Part of the surface of the ribonuclease P protein component from Flavobacteriales poses a mixed chemical problem. A helix and the neighbouring strands expose nonpolar side chains, while lysines, arginines and acidic residues lie around them. A partner has to cover the greasy part without leaving nearby polar groups stripped of water and unpaired. The binder here is a helical miniprotein of 63 residues.

Target sequence: MDDDGHREPHSRQGLNVSTPPSDSPDLKQGRDRSLKRRVVIDRVFAEGMSAKGFPLIARYALVAPDGPAPSRVAFTVSKKRLRKAVDRNRTKRLMRESWRLHRSTFESTLPPAHQWAVVLIFVGKALPTADEMERGMVKLLGRMCAPASDNA

Starting binder sequence: QDIFEQLRDEFIVYIEMTDEDGELRGSVKRTVRDISKNLKDNFGGVASREIDRLTDEFIELLR

Structure prediction before any mutation:
């Protein structure tokens, strides 16, 4: 990353790649980015791909776009994994933050005229630390970027 | 094995997301079977019998 050019974060003017459009999906994390439609959830579970990065599993599929975001995500923590609601809510917050921080490479894999539908599933046995969640999320997202069956 | 634990986690989460009043529906049973089929396609025949058994157990629990 050095003088190849030393070009990535360099003195180039007109860094149009560094000026995101006003409707950039990374600027919004809210209702437009939540996966809620039952038909889509059913499809993700029935037909989607799977990836794992402990303490997380993902089911994900390409679907028709619903809004401008590259992905819609459901963050799930089962009562069978963490019994207390406060613990589940805290874990979901960690999942959302780590997803937001690391999702961009996976979202860049999106083919035209599609949207990623993702169900993220916590599978740990206790409250995760932020470091544990981040390591799992990075591993998970890396696996989600790989073709699931390059060679079947 | 990790496969069976993954299947169990996916079934439980799917049920929790879709069955808010506890009623069993035909579409839920179909989706549970499709989850099972998708997982078998990813892991091959050695695990298929156990995946089928676990799937049948979960469908019975949805009655």
């Amino acid at each position: 990353m050095d003088d190849d050019g030393h070009r990535e974060p360099h003195s180039r003017q007109g860094l149009n790649v560094s000026t995101p459009p006003s409707d950039s999906p990374d600027l919004k994390q809210g209702r437009d980015r939540s996966l809620k439609r039952r038909v889509v959830i059913d499809r993700v579970f029935a037909e989607g791909m799977s990836a794992k990065g402990f303490p997380l599993i993902a089911r994900y599929a390409l679907v028709a776009p619903d809004g401008p975001a590259p992905s819609r995500v459901a963050f799930t923590v089962s009562k069978k994994r963490l019994r207390k609601a406060v613990d589940r809510n805290r874990t979901k917050r960690l999942m959302r933050e780590s997803w937001r921080l690391h999702r961009s490479t996976f979202e860049s894999t999106l083919p035209p005229a599609h949207q990623w539908a993702v169900v993220l599933i916590f599978v740990g046995k206790a409250l995760p630390t932020a470091d544990e969640m981040e390591r799992g999320m990075v591993k998970l997202l890396g696996r989600m970027c790989a073709p699931a069956s390059d060679n079947a | 094995q990790d496969i069976f634990e993954q299947l169990r986690d996916e079934f439980i989460v799917y049920i929790e997301m879709t069955d808010e009043d506890g009623e069993l529906r035909g579409s839920v049973k179909r989706t549970v079977r499709d989850i099972s089929k998708n997982l078998k396609d990813n892991f091959g025949g050695v695990a298929s019998r156990e995946i089928d058994r676990l799937t049948d157990e979960f469908i019975e629990l949805l009655r």

All structures and effects on binding described here come from computation, and none has been observed experimentally. Every substitution is in the binder, and each variant is compared with the reference, the best design up to that point.

At the outset, the binder's first helix lays Val13, Tyr14 and Met17 on a target patch formed by Ile41, Phe45, Thr76 and Ile121. Its second helix runs past the target's Phe45, Ala46 and Gly48.

The first variant has methionine in place of Gln1, glutamate in place of Gln6 and isoleucine in place of Glu10, and is predicted to strengthen binding. Position 6 trades a hydrogen bond to the target's Ser50 for a salt bridge to Lys52, staying against Ile57. Position 10 gives up a salt bridge to the target's Arg59 and rests on Phe45, a natural partner for a branched hydrocarbon. Met1 makes no lasting contact. The new ion pair or the added nonpolar cover could each explain the gain. This variant becomes the reference.

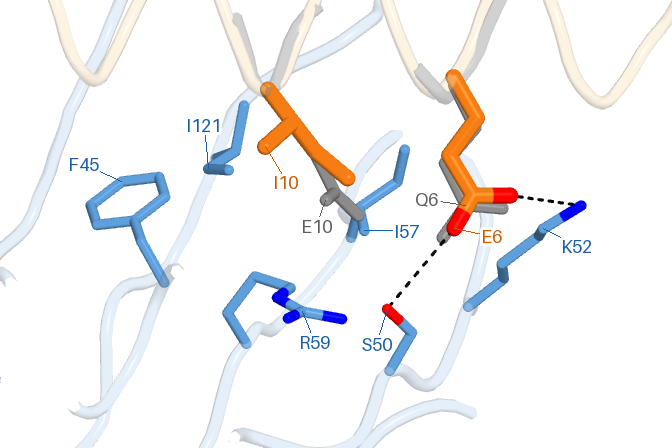
Isoleucine in place of Glu10 and glutamate in place of Gln6 near the target's Phe45, Lys52 and Arg59, with old side chains gray, new ones orange and target residues blue. Only one of the repeated predictions is pictured each time, with dashes for its possible hydrogen bonds; the description keeps to bonds found in a majority of the models.

Lysine in place of Tyr14, tryptophan in place of Met17 and glutamate in place of Asn38 are predicted to weaken binding greatly. The variant cannot be placed reliably on the target, so only the old contacts offer clues. Tyr14 covers the target's Phe45 and hydrogen-bonds to Asp42, Met17 fits against Ile41, Phe45 and Thr76, and Asn38 hydrogen-bonds to Arg59. Losing an aromatic ring and forcing a bulky one into the methionine's space are both plausible costs.

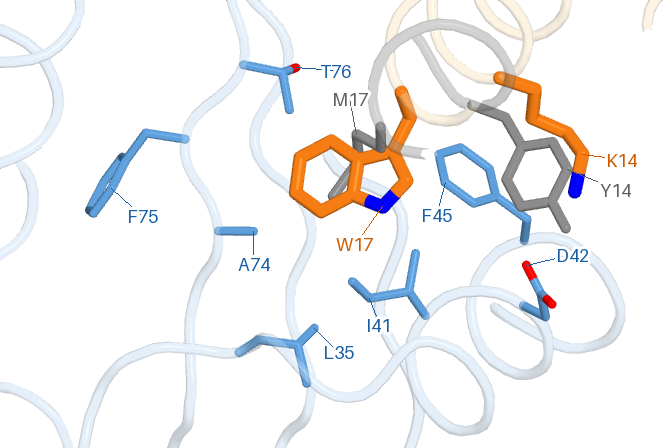
Tryptophan in place of Met17 and lysine in place of Tyr14, by the target's Ile41, Asp42, Phase45 and Thr76.

With tyrosine in place of Glu6, glutamate in place of Asp9 and glycine in place of Glu16, binding is predicted to weaken sharply, and the binder's position becomes uncertain. In the reference, Glu6 pairs with the target's Lys52, Asp9 pairs with Lys80 and Arg81, and Glu16 hydrogen-bonds to the backbone of Lys79. The variant removes acidic groups facing a basic surface, and glycine may also loosen the helix.

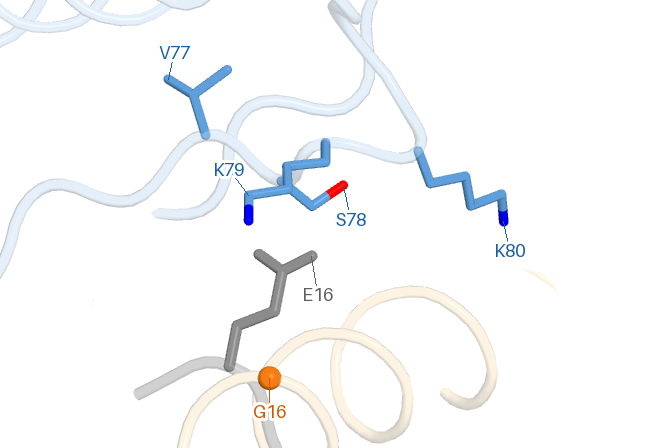
Glycine in place of Glu16 near the target's Ser78, Lys79 and Lys80, with the variant overlaid on the reference pose.

A variant carrying aspartate in place of Thr18, glutamate in place of Val28 and tyrosine in place of Asn38 is also predicted to weaken binding by a wide margin, with no dependable arrangement of the complex. Thr18 leans on the target's Arg38 and Val28 grazes it, so acids might seem suitable, but opposite charges alone do not ensure a fit. Tyrosine may also be too large where the binder's Asn38 sits between the target's Ala46 and Arg59.

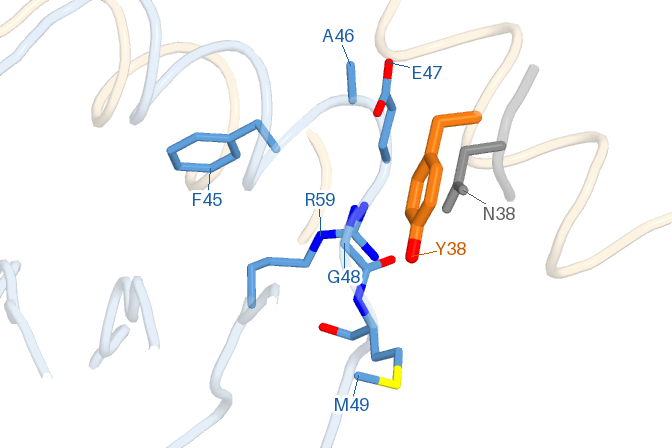
Tyrosine in place of Asn38 by the target's Ala46, Gly48 and Arg59, with the variant superimposed on the reference pose.

Asparagine in place of Thr18, together with valine in place of Ile35, is predicted to weaken binding severely and leaves the docking unresolved. The original side chains lie against the target's Arg38 and Phase45, respectively. Both substitutions remove some nonpolar surface, which may matter, although their effects cannot be separated.

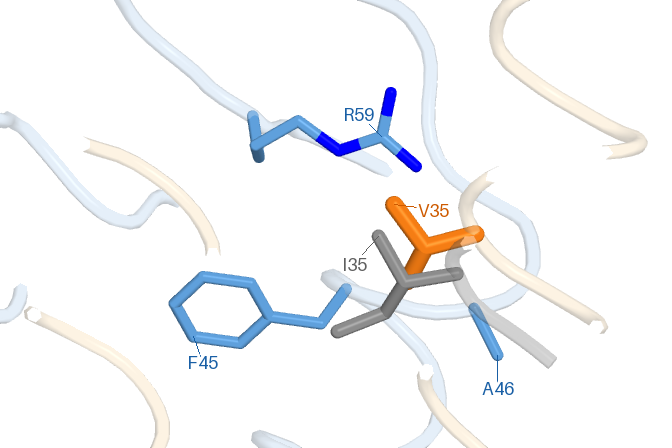
Valine in place of Ile35 beside the target's Phe45, Ala46 and Arg59.

Glutamine in place of Asn42 is predicted to strengthen binding on its own. The asparagine has no stable partner, whereas the glutamine hydrogen-bonds to the target's Arg59 and to the backbone of Gly48. One extra methylene apparently brings the same amide within reach. Elsewhere, the binder's Ile10 settles against the target's Arg59, and its Glu23 forms a salt bridge with the target's Arg38. Gln42 is carried into the new reference.

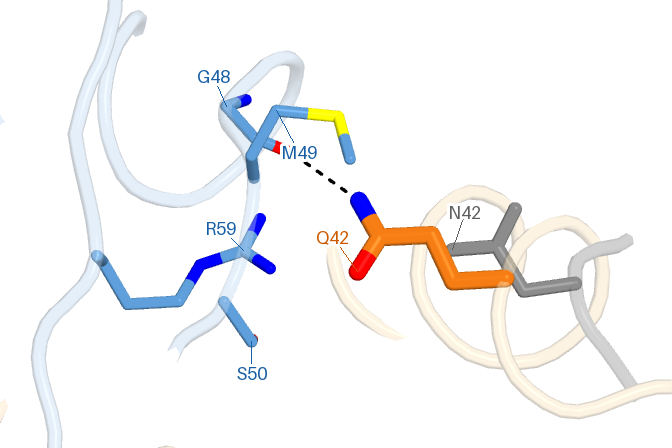
Glutamine in place of Asn42 near the target's Gly48, Ser50 and Arg59.

Glutamate in place of Asp9, now tested alone, is predicted to weaken binding. Aspartate pairs with both Lys80 and Arg81 of the target, while glutamate keeps the Arg81 bridge and the contact with Val123 but loses Lys80. The binder's Tyr14 also loses a hydrogen bond to the target's Arg38. The charge is unchanged, so the shorter side chain probably positions it better between the basic residues.

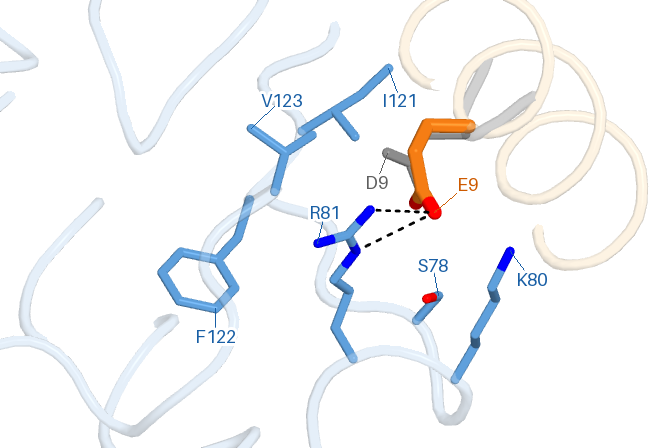
Glutamate in place of Asp9 by the target's Lys80, Arg81 and Val123.

Combining arginine in place of Asp9, valine in place of Ile12 and threonine in place of Asn38 is predicted to weaken binding drastically, and no trustworthy complex emerges. Arginine would bring positive charge to the target's Lys80 and Arg81, and valine shortens a side chain resting on Lys80. Threonine probably cannot reproduce the hydrogen bonds from the binder's Asn38 to the target's Arg59 and the backbone of Ala46 and Gly48.

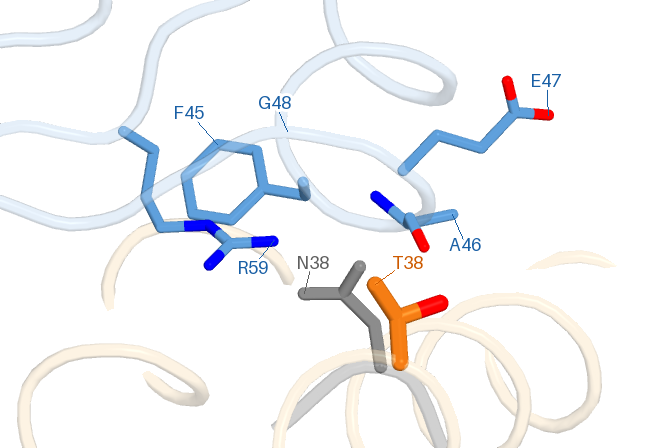
Threonine in place of Asn38 near the target's Ala46, Gly48 and Arg59, with the variant laid over the reference pose.

Serine in place of Glu16 and alanine in place of Gln42 are predicted to weaken binding greatly, again without a well-defined pose. Glu16 hydrogen-bonds to the target's Ser78 and Lys79 backbone, which serine may be too short to reach. Alanine has no side-chain group to replace the bonds from Gln42 to the target's Gly48 and Arg59.

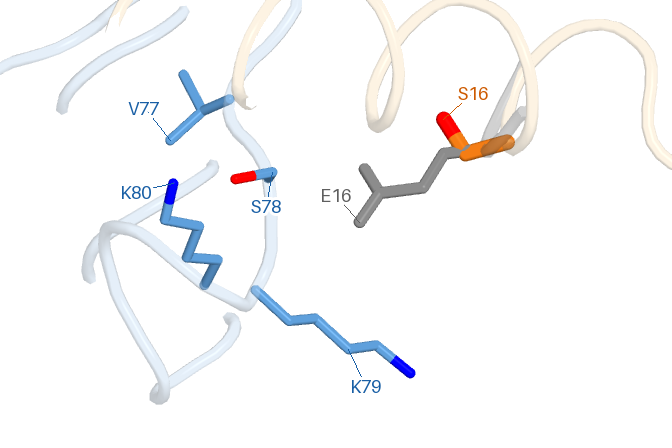
Serine in place of Glu16 alongside the target's Ser78, Lys79 and Lys80.

With lysine in place of both Arg25 and Asp34, binding is predicted to strengthen. Position 25 stays clear of the target. Asp34 only brushes the target's Ala46, while Lys34 lies against it, presumably through its longer hydrocarbon stem. A positive charge may also suit this target helix, which carries Asp42 and Glu47, though no salt bridge appears. The binder's Val13 gains contact with the target's Phe45, and its Glu16 loses the hydrogen bond to Ser78. Both lysines join the reference.

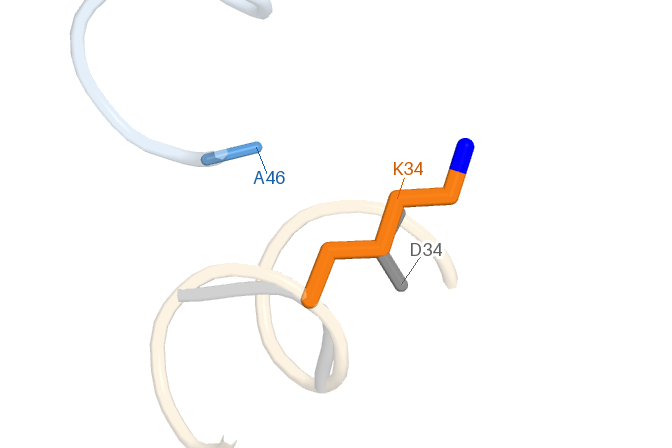
Lysine in place of Asp34 next to the target's Ala46.

Alanine in place of Asp9, paired with valine in place of Ile12, is predicted to weaken binding. Valine still rests on the target's Lys80, but alanine forfeits the salt bridges to Lys80 and Arg81 and only skims the surface. Val13 of the binder also loses its contact with the target's Phe45. The missing carboxylate is the likelier cause, consistent with the sensitivity of position 9 to glutamate.

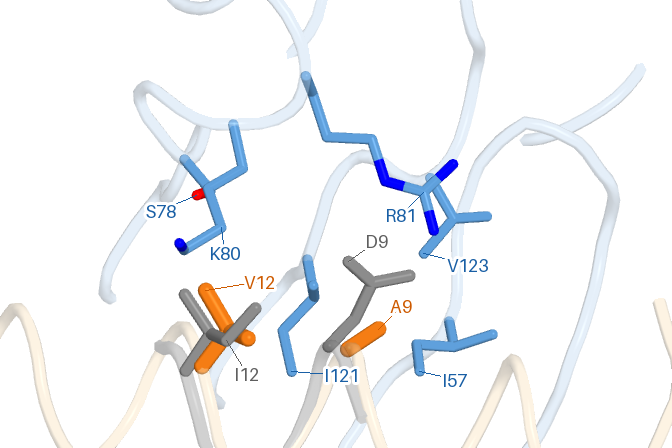
Alanine in place of Asp9 and valine in place of Ile12, near the target's Lys80, Arg81 and Val123.

Isoleucine in place of Thr31 is predicted to leave binding essentially unchanged. Either side chain sits against the target's Asp42, a charged neighbour that probably offers little reward for extra hydrocarbon. The reference keeps threonine.

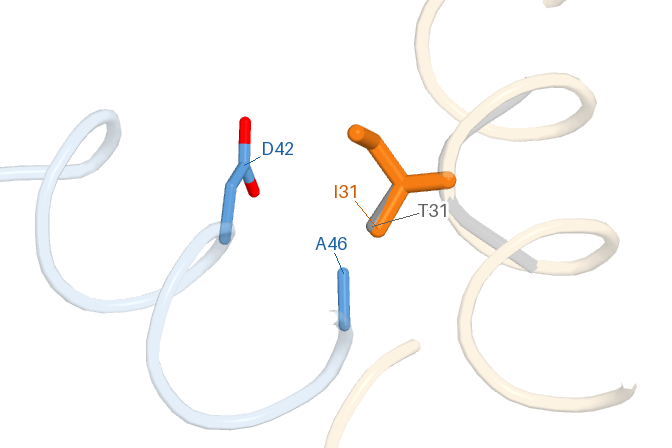
Isoleucine in place of Thr31 by the target's Asp42 and Ala46.

Asparagine in place of Glu6, histidine in place of Arg8 and phenylalanine in place of Leu24 are predicted to weaken binding substantially. Position 6 exchanges its salt bridge to the target's Lys52 for a hydrogen bond, although the binder's Glu5 picks up that lysine. Histidine removes a positive charge from near the target's Lys80, which should be harmless, and position 24 remains marginal. Elsewhere, the binder's Val13, Thr31 and Gln42 lose contact with the target's Phe45, Asp42 and Ser50, respectively. These scattered changes do not clearly explain so large a drop.

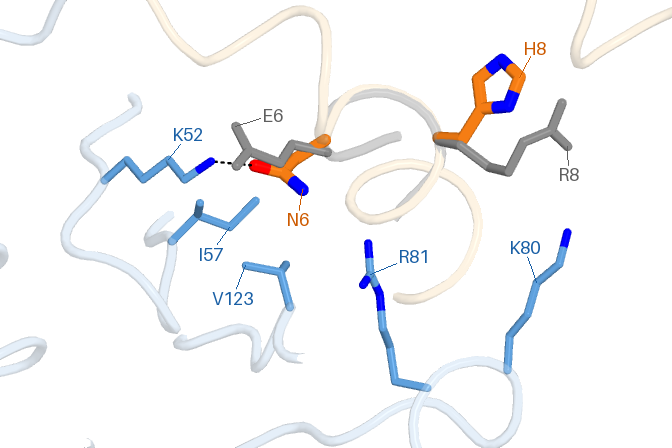
Asparagine in place of Glu6 and histidine in place of Arg8, with the target's Lys52, Ile57, Lys80 and Val123.

Valine in place of Glu23 and asparagine in place of Arg63 are predicted to strengthen binding. Both are loop positions with no persistent target contact before or after, since the earlier Glu23 salt bridge is already absent from the reference. The contacts therefore do not account for the gain. This variant takes over as the reference.

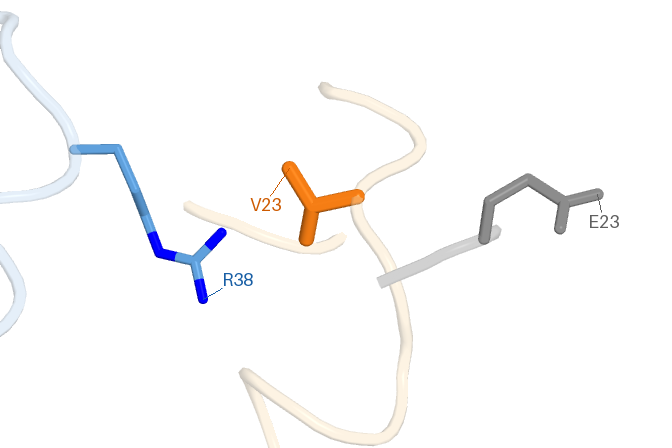
Valine in place of Glu23 near the target's Arg38, with the previous binder overlaid on the variant's pose.

For aspartate in place of Glu5 with tryptophan in place of Tyr14, binding is predicted to weaken considerably. Asp5 retains a backbone hydrogen bond with the target's Lys80 and adds a salt bridge to it. Tryptophan keeps the target's Asp42 and Phe45 as partners but loses Ile41 and the hydrogen bond to Arg38. The binder's Thr18 and Ser27 also let go of that arginine. The larger ring, lacking tyrosine's hydroxyl, seems the more probable culprit because the losses cluster around it.

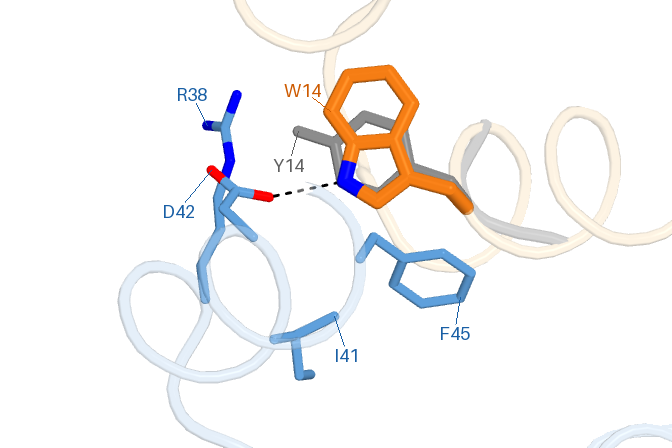
Tryptophan in place of Tyr14 among the target's Arg38, Ile41, Asp42 and Phe45.

Isoleucine in place of Thr31, tried on the updated reference, is again predicted to have little effect on binding. The contact with the target's Asp42 persists, suggesting that the threonine hydroxyl is dispensable. The substitution is not kept.

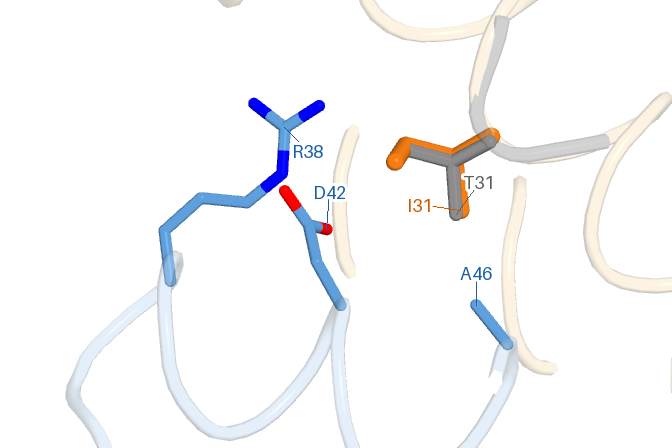
Isoleucine in place of Thr31 with the target's Arg38, Asp42 and Ala46.

Valine in place of Ile12, by itself, is predicted to leave binding about the same. The smaller side chain loosens its contact with the target's Lys80, while the binder's Arg8 comes to lie against that lysine and Glu16 regains the Lys79 backbone. This tolerance suggests that the companion substitutions caused the earlier losses in variants containing Val12. The reference retains isoleucine.

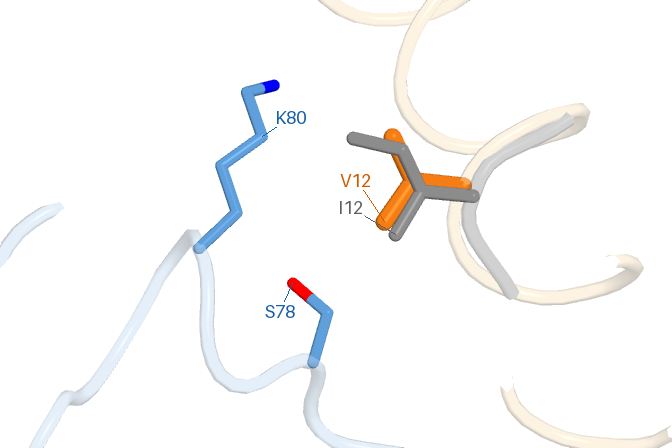
Valine in place of Ile12 beside the target's Ser78 and Lys80.

Valine in place of both Ile12 and Ile35, with methionine in place of Leu61, is predicted to weaken binding. The valines still touch the target's Lys80 and Phe45, respectively, and position 61 in the third helix stays off the interface. The binder's Glu6 loses some packing against the target's Lys52 and Val123, and Tyr14 loses Ile41. With Val12 neutral alone, thinner cover of Phe45 by Val35 is a reasonable suspect, though Met61 could disturb the binder's own fold.

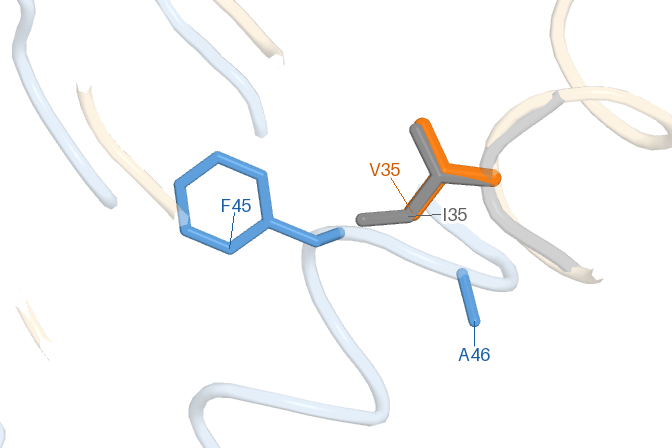
Valine in place of Ile35 against the target's Phe45 and Ala46.

The best design overall is thus the reference established by Val23 and Asn63, which also carries Met1, Glu6, Ile10, Lys25, Lys34 and Gln42. It is predicted to bind far more strongly than the starting design, and its interface is modelled with confidence.

Final binder sequence: MDIFEELRDIFIVYIEMTDEDGVLKGSVKRTVRKISKNLKDQFGGVASREIDRLTDEFIELLN

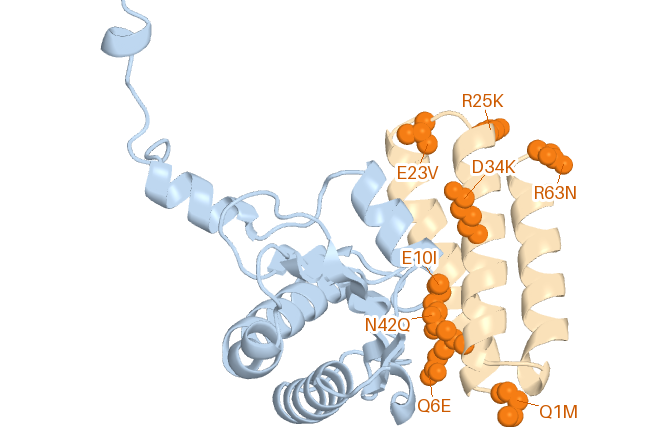
The final complex, with the target pale blue, the binder pale orange and side chains that differ from the start shown as orange spheres.

For this target, the predictions favor a close-fitting nonpolar centre with polar groups of the proper length around it. Binder residues Ile10, Val13, Tyr14, Met17 and Ile35 cover the target's Phe45 and its neighbours, and tyrosine at 14 also hydrogen-bonds to the target's Arg38 and Asp42. On the basic side, the preferred binder residues are glutamate at 6 for the target's Lys52 and aspartate at 9 for Lys80 and Arg81, with Glu16 retained beside Ser78. On the second helix, the amides of Asn38 and Gln42 engage the target's Gly48 backbone and Arg59, and lysine at 34 fits over Ala46. Binder positions 12 and 31 tolerate modest changes.

The clearest thing to avoid is lengthening Asp9 or removing its charge. The predictions also disfavor tryptophan at 14 or 17, a smaller side chain at 16 or 35, and replacement of Thr18 or Asn38, though those warnings rest on variants with several substitutions at once.